Designing a minibinder against ribonuclease VapC

An isoleucine forms the very end of the chain in our target, the bacterial ribonuclease VapC, and its backbone offers a hydrogen-bonding partner at the edge of the binding site. The rest of the site mixes loops and helices. Facing it is a helical minibinder of 76 residues. The structures and outcomes described here are computed predictions rather than measurements, and only experiments could confirm them.

Target sequence: MRALLDVNVLIALLDQNHISHDPAWHWMESNIESGWATCPITQNGCVRIMSQPTYPNQHTAGEISQRLRQATHQEFHQFWADEVSILEPAIVNWDLLIGPRQLTDIYLLALAVKNNGRFITFDTRISTQMVHGAASEHLTVI

Starting binder: SEEEESEEELKEILKELKEALKELIENPGGFNNEELRQYLSEIQTEFYEEYDDDNEEIAREFAKIMSAIKKIMKSQ

Predicted complex (target, then binder):
């Protein structure tokens, strides 16, 4: 199943000093042939966060954008449009939402389900029960 | 105001990280390194998603505490 990478996983792959840099690359090396994906939210989030003025060893938004362009220009990568609306009924199980910090991860899990793929994240608090139609194969926490 | 709400959110995230550091110092054997790594990876993303240019002092403190936690993890 093609793997949509969370913003934090993308950042970990690009930032040599990230606490999860090595585990993210170990995972990617083992899974790249199954394919990976990005979407506007993950691309925009990665560029915005890594270009913050106080981000450790900060780079410009243009530099991060160029690195992402190079990384995504390959046969195993696919771009997924933001075609899911959390406002649509039967997408999100709102009763299980713990707080607003999880909303982006919940959206990305829903996007992966729509694309018959899986969502890869460091967030241990997300559960497949939060997204209708999600099952254990749709979520990998690394 | 939105700027005050952002600063308040950043302070809350920073407080959470300070509490994690305190617990790590007081009970170093009580943490699973894999879970701590996953936690640090998530909280870093949450912080810089919320970050506003007007909060450089908070961001410097956040980075300092993150570095301290990473050093303790490496010494294990």
């Amino acid at each position: 199943m093609r793997a949509l990478l969370d913003v934090n996983v993308l950042i970990a792959l690009l930032d040599q000093n990230h606490i999860s840099h090595d585990p993210a690359w170990h995972w990617m090396e083992s899974n790249i042939e199954s394919g990976w994906a990005t979407c506007p939210i993950t691309q925009n989030g990665c560029v915005r966060i890594m270009s913050q003025p106080t981000y450790p060893n900060q780079h410009t938004a243009g530099e991060i954008s160029q690195r992402l362009r190079q990384a995504t220009h390959q046969e195993f990568h696919q771009f997924w449009a933001d075609e899911v609306s959390i406002l649509e009924p039967a997408i999100v199980n709102w009763d299980l939402l713990i707080g607003p910090r999880q909303l982006t991860d919940i959206y990305l899990l829903a996007l992966a389900v729509k694309n018959n793929g899986r969502f890869i994240t460091f967030d241990t608090r997300i559960s497949t029960q939060m997204v209708h139609g999600a099952a254990s194969e749709h979520l990998t926490v690394i | 105001s939105e700027e005050e709400e952002s600063e308040e959110e950043l302070k809350e995230i920073l407080k959470e990280l300070k509490e994690a550091l305190k617990e790590l110092i007081e009970n170093p054997g009580g943490f699973n390194n894999e879970e701590l790594r996953q936690y640090l990876s998530e909280i870093q993303t949450e912080f810089y998603e919320e970050y506003d240019d007007d909060n450089e002092e908070i961001a410097r403190e956040f980075a300092k505490i993150m570095s301290a936690i990473k050093k303790i993890m490496k010494s294990q």

The binder's second helix makes most of the starting interface, running from the target's I19, S20 and I142, past D123, to the loop that holds Q52 and Y55. Each round alters the current lead, meaning the best design so far, and is compared with it.

What happens with E16K, in the binder's first helix? The design ranks worse. The glutamate only grazes the target's R101, and the lysine finds no lasting partner. Trading a negative charge for a positive one near an arginine may be unfavorable. Elsewhere, binder L40 gains contact with target I19 and binder K70 bonds to the backbone of target N17, but the starting design stays in front.

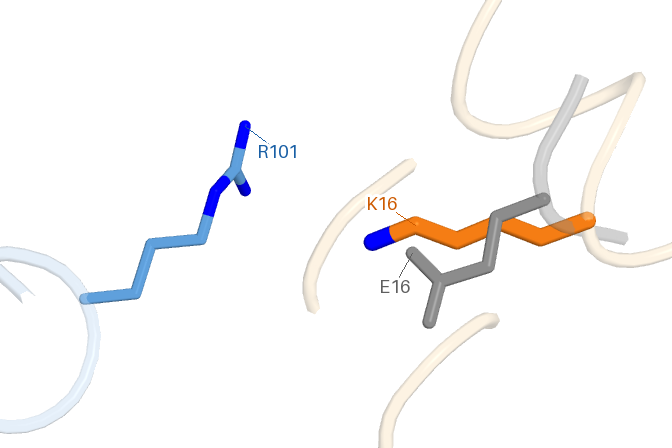
E16K beside the target's R101, with the old side chain in gray, the new one in orange and the target in blue. Here and below, any dashes link polar atoms that lie close in one sampled model; some don't hold up in repeat predictions, and the text doesn't count them.

How does the second helix take S41E+E42Y? Predicted binding is far weaker. In the current lead, S41 hydrogen-bonds to the target's S20 and rests against F122, while E42 bonds to the target's N8 and forms a salt bridge with R125. The variant cannot be placed reliably on the target, so its contacts are unknown. Both new side chains are larger and crowding is plausible, but this round cannot separate their effects.

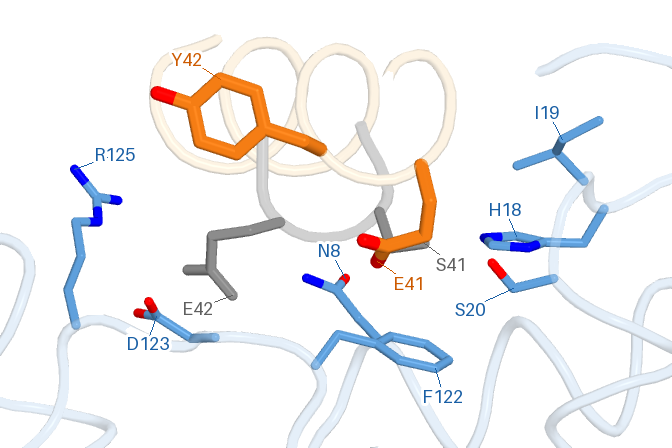
S41E+E42Y with target residues including N8, S20, F122, D123 and R125.

What about Y48D, farther along the same helix? The calculation strongly disfavors it. The tyrosine lies against the target's I49, Q52, Y55 and P56, and its backbone hydrogen-bonds to Q52. With aspartate, no dependable arrangement of the complex emerges. A short, charged side chain is probably a poor substitute for a broad ring on this largely nonpolar patch.

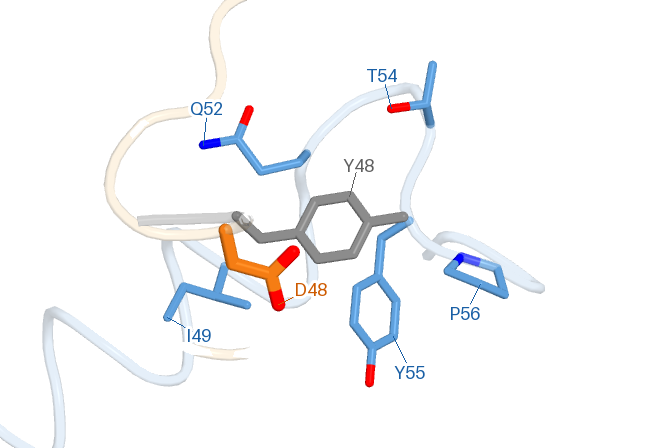
Y48D laid onto the earlier design's pose, with target residues I49, Q52, T54, Y55 and P56.

Does G29A+Q38R make a difference? Yes, it ranks better and becomes the current lead. Binder position 29 sits in a loop and has no persistent target contact as either glycine or alanine. In the second helix, Q38 touches the target's T124 and I142, whereas R38 lies against V141 and keeps the hydrogen bond to the I142 backbone. Binder T45 also gains a hydrogen bond to target N8, and binder Y51 meets target P53. Arginine's reach may suit the end of the target chain, and alanine may steady the loop, but the credit belongs to the pair.

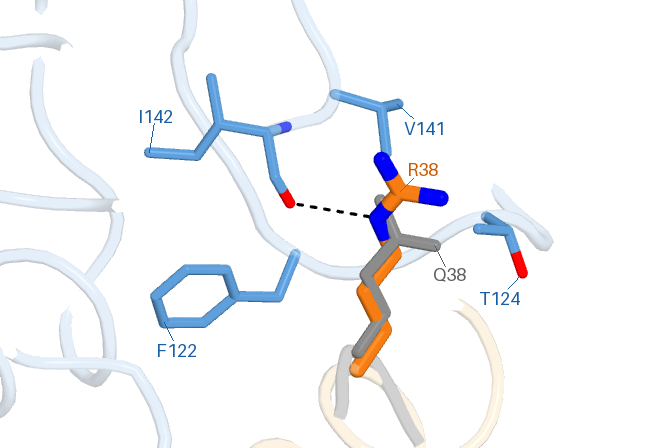
Q38R with the target's F122, T124, V141 and I142.

Where does Y51L, in the loop after the second helix, leave the design? Predicted binding is stronger, and the change is carried forward. The tyrosine touches the target's Q52, P53 and T54, while the leucine keeps only Q52. A smaller footprint does not explain the gain, though leucine may fit this turn of the binder more comfortably.

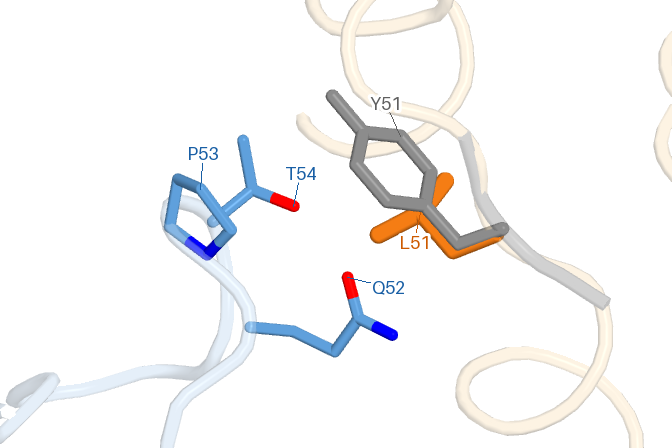
Y51L next to the target's Q52, P53 and T54.

What does Q44M do in the middle of the second helix? The ranking hardly moves, so the current lead keeps its glutamine. Q44 only brushes the target's H18 and Y55, and methionine settles more fully against both. A flexible, nonpolar side chain is a reasonable neighbor for these rings, but the extra contact brings no clear predicted benefit.

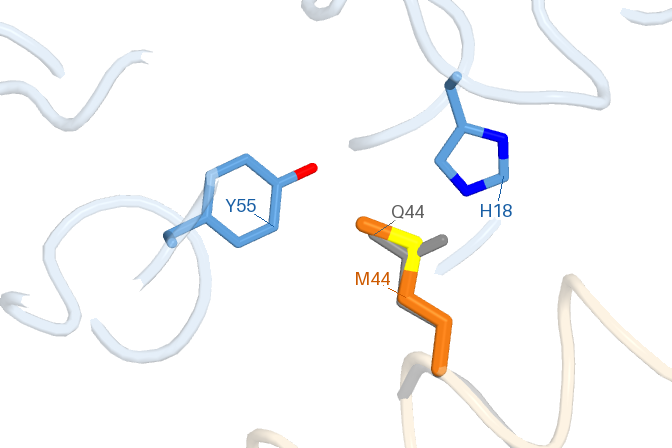
Q44M with target residues H18 and Y55.

And R37Q, near the start of that helix? This change is expected to hurt badly. The arginine stretches across the target's I19, S20 and P23, hydrogen-bonding to S20 and to the backbone of I142. Glutamine engages only I19, touching it and bonding to its backbone. Binder T45 also loses its bond to target N8, and binder M73 its contact with target I19. The shorter, neutral side chain seems unable to bridge the S20 loop and the target's chain end.

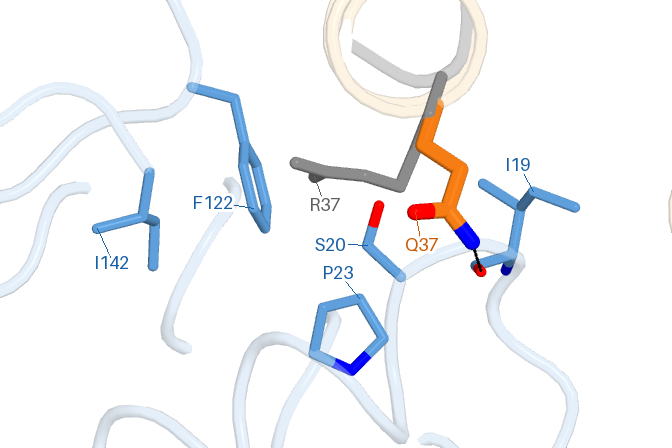
R37Q among the target's I19, S20, P23, F122 and I142.

How does a positive charge fare at position 44, with Q44K? It ranks worse. Where the glutamine makes only glancing contact, lysine forms a salt bridge with the target's D15, leans on H18 and Y55, and hydrogen-bonds to Y55. Meanwhile, the bond from binder T45 to target N8 disappears. The cost of drawing a charge out of water may outweigh the new interactions, however attractive they look.

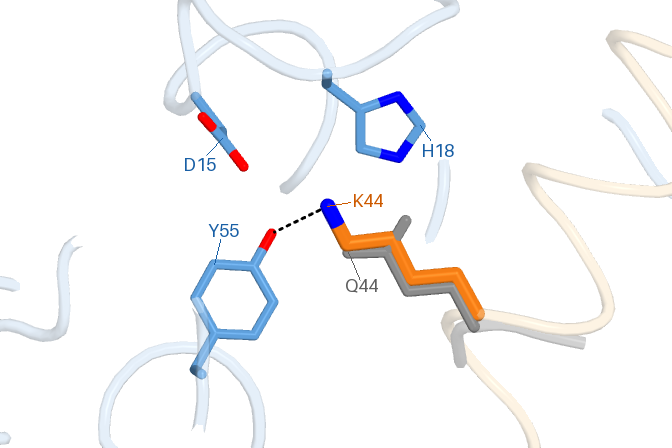
Q44K with the target's D15, H18 and Y55.

What comes of L40V+Y48I, both in the second helix? Predicted binding drops sharply. Valine still touches the target's I19, as leucine does. Isoleucine keeps contact with target Q52 and Y55 but gives up I49, P56 and the backbone hydrogen bond to Q52. Binder E49 trades its backbone bond to target R48 for a salt bridge, and the links from binder E42 to target R125 and from binder T45 to target N8 are lost. Removing the ring is a likely cause, given Y48D, although L40V may contribute.

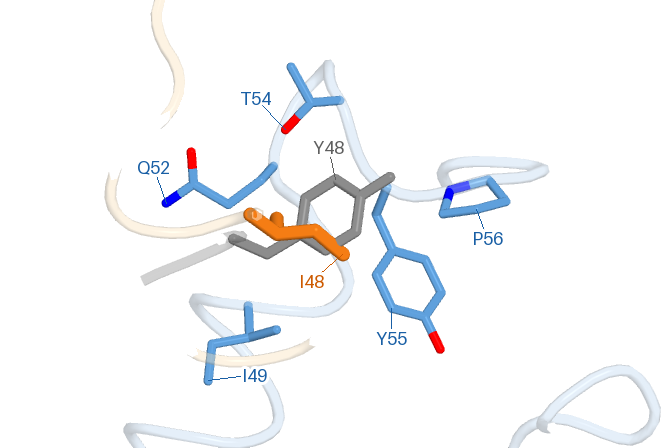
Y48I beside target residues I49, Q52, T54, Y55 and P56.

What if rings enter the second and third helices through R37H+K70Y? The pair is heavily disfavored by the calculation. Histidine bonds to the target's S20 and touches P23 and F122, but lacks arginine's contacts with I19 and the I142 backbone. Tyrosine at position 70 stays against target I19 without lysine's bond to the N17 backbone. Contacts also shift farther away, with binder Y48 leaving target P56. The missing bridge to I142 echoes R37Q, but neither change is tested alone.

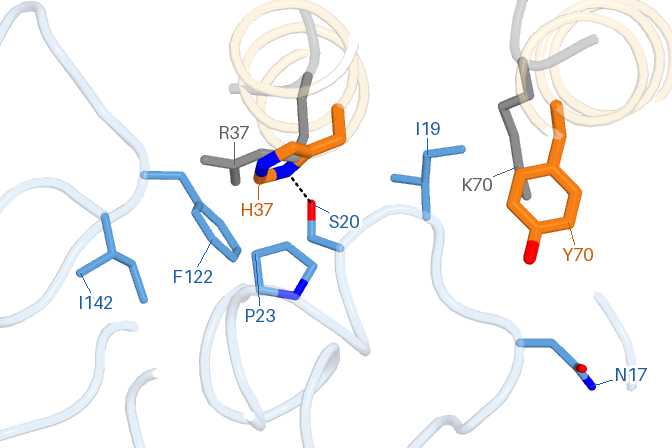
R37H+K70Y with the target's N17, I19, S20, P23, F122 and I142.

Does the added methyl group of S41T matter? It does, and predicted binding is weaker. Threonine preserves serine's hydrogen bond to the target's S20 and its contact with F122, but not its backbone bond to N8. Nearby, binder R37 loses its close fit with target S20 and its bond to I142, and binder R38 slips off target V141. This suggests a tight space where a little extra bulk displaces the neighbors.

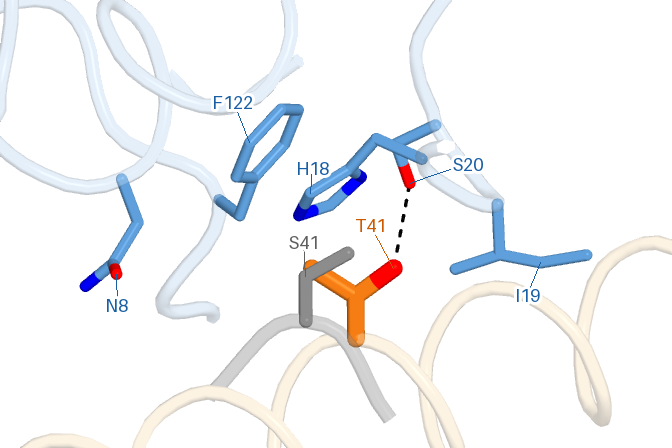
S41T with target residues N8, H18, I19, S20 and F122.

How does S41N compare at the same spot? It ranks far worse than the current lead. Asparagine can make hydrogen bonds, but the calculation finds no trustworthy placement for this binder, so there is no telling whether serine's contacts with target N8, S20 and F122 survive. Taken with threonine and the earlier pair containing glutamate, the result points to a size limit at position 41.

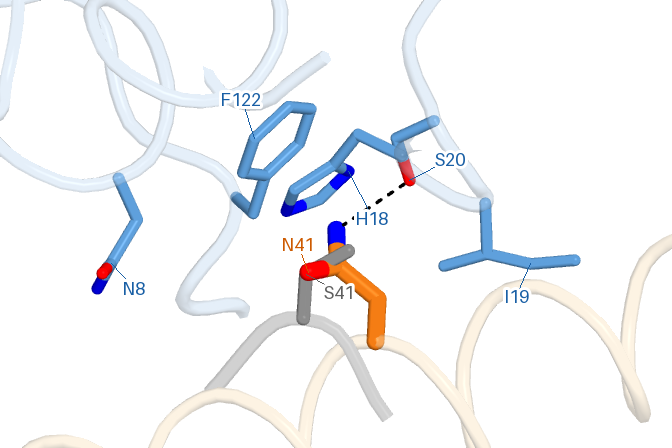
S41N shown with the target's N8, H18, I19, S20 and F122.

What is the effect of K70R in the third helix? Predicted binding is essentially unchanged, and the lysine stays. Both residues lie against the target's I19 and hydrogen-bond to the backbone of N17. Each offers a long stem with a positive, hydrogen-donating tip, which probably lets them do the same job.

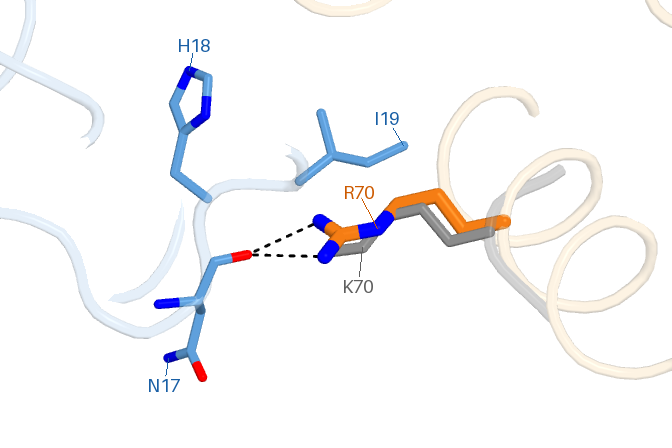
K70R near the target's N17, H18 and I19.

What happens when R37Y+L51Y puts one tyrosine in the second helix and restores another in the loop? The design ranks far worse. Its position on the target becomes too uncertain to say what replaces the R37 bridge from target S20 to I142, or the L51 contact with target Q52. Earlier designs sit on the target with Y51, so suspicion falls mainly on R37Y, though undoing a favored change probably adds to the cost.

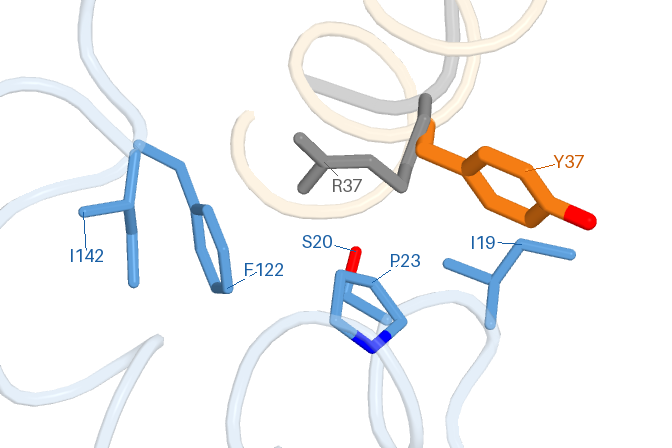
R37Y with target residues I19, S20, P23, F122 and I142.

Does E56D, in the third helix, shift the prediction? Not appreciably, and the change is not kept. Glutamate and aspartate both just skim the target's T54. Shortening a side chain at the rim while preserving its charge appears to matter little.

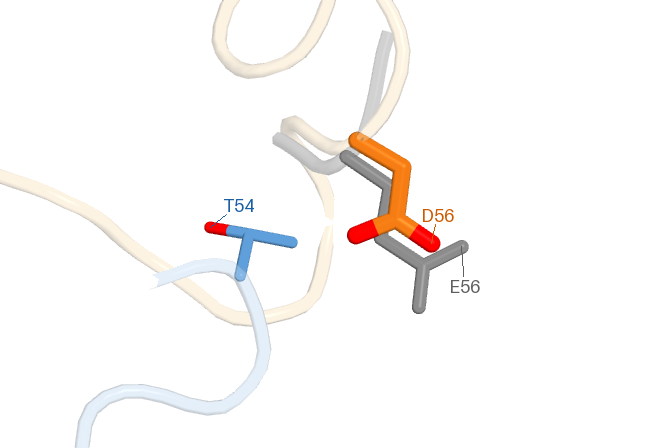
E56D beside the target's T54.

What about E42V, back in the second helix? The calculation favors it, making this the current lead. The glutamate has a hydrogen bond to the target's N8 and a salt bridge with R125, but it also sits close to the target's acidic D6, D105 and D123. Valine gives up those polar links and nestles against target F122 and D123. Relief from charge repulsion is the likely benefit. The gain comes even though binder E46 now lies near target D123, and binder T45 and K70 lose their respective bonds to target N8 and N17.

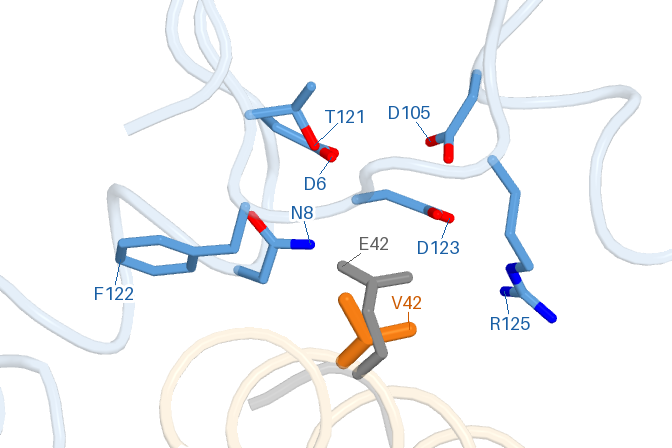
E42V with target residues including D6, N8, D105, F122, D123 and R125.

How does the third helix respond to A63S? The result is about a tie, so alanine remains. It has no regular contact with the target, and serine only grazes the target's P56. The new hydroxyl seems to find nothing useful to bond with there.

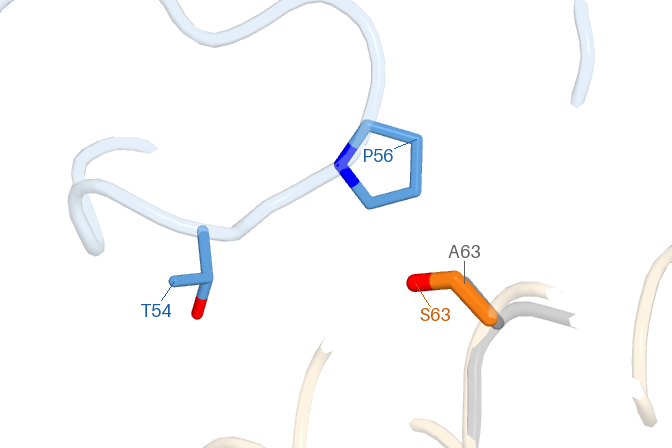
A63S near the target's T54 and P56.

And what does E57D do in the same helix? It is expected neither to help nor to hurt, and the current lead stands. Neither side chain has a lasting contact with the target, so a swap that conserves the charge presumably leaves the interface alone.

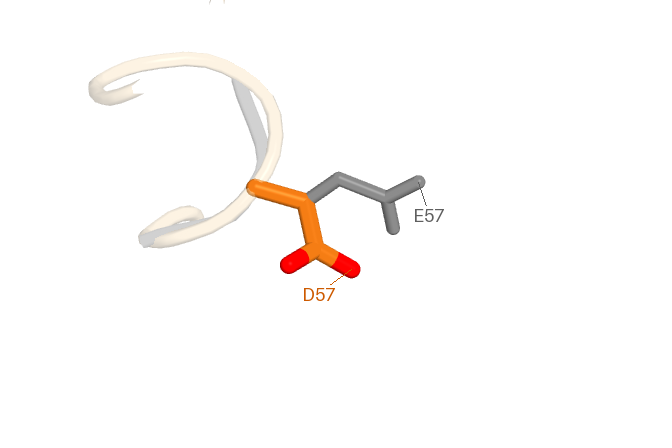
E57D, with no target residue close enough to be drawn.

The best design overall carries G29A+Q38R+E42V+Y51L. It ranks far better than the starting binder, and its interface is predicted with confidence.

Final binder: SEEEESEEELKEILKELKEALKELIENPAGFNNEELRRYLSVIQTEFYEELDDDNEEIAREFAKIMSAIKKIMKSQ

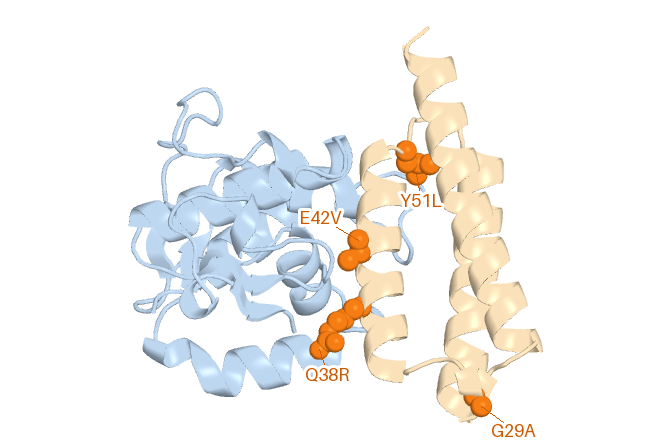
The whole final complex, with the target in pale blue, the binder in pale orange and the side chains that differ from the start as orange spheres.

The predictions favor a binder whose second helix is anchored at positions 37, 41 and 48. Position 37 does best with arginine, long enough to span the target's I19, S20 and P23 and bond to the I142 backbone. Position 41 suits a small serine beside target S20 and F122. Position 48 suits a broad aromatic side chain, here tyrosine, against target Y55 and P56.

Around these anchors, the calculation prefers uncharged valine to glutamate at position 42, facing the target's acidic cluster, and leucine to tyrosine at position 51, beside target Q52. Arginine at position 38, against the target's chain end, is favored in company with alanine at 29. In the final model, binder E9 and E46 add salt bridges to target R101, and E46 also pairs with target R125. Conservative changes in the third helix make little difference.

The predictions argue against replacing the binder's R37 or Y48, enlarging S41, returning a negative charge to position 42, or putting lysine at 16 or 44. They also caution against adding contacts for their own sake, since on this surface a side chain's size and charge appear to matter more than how much of the target it touches.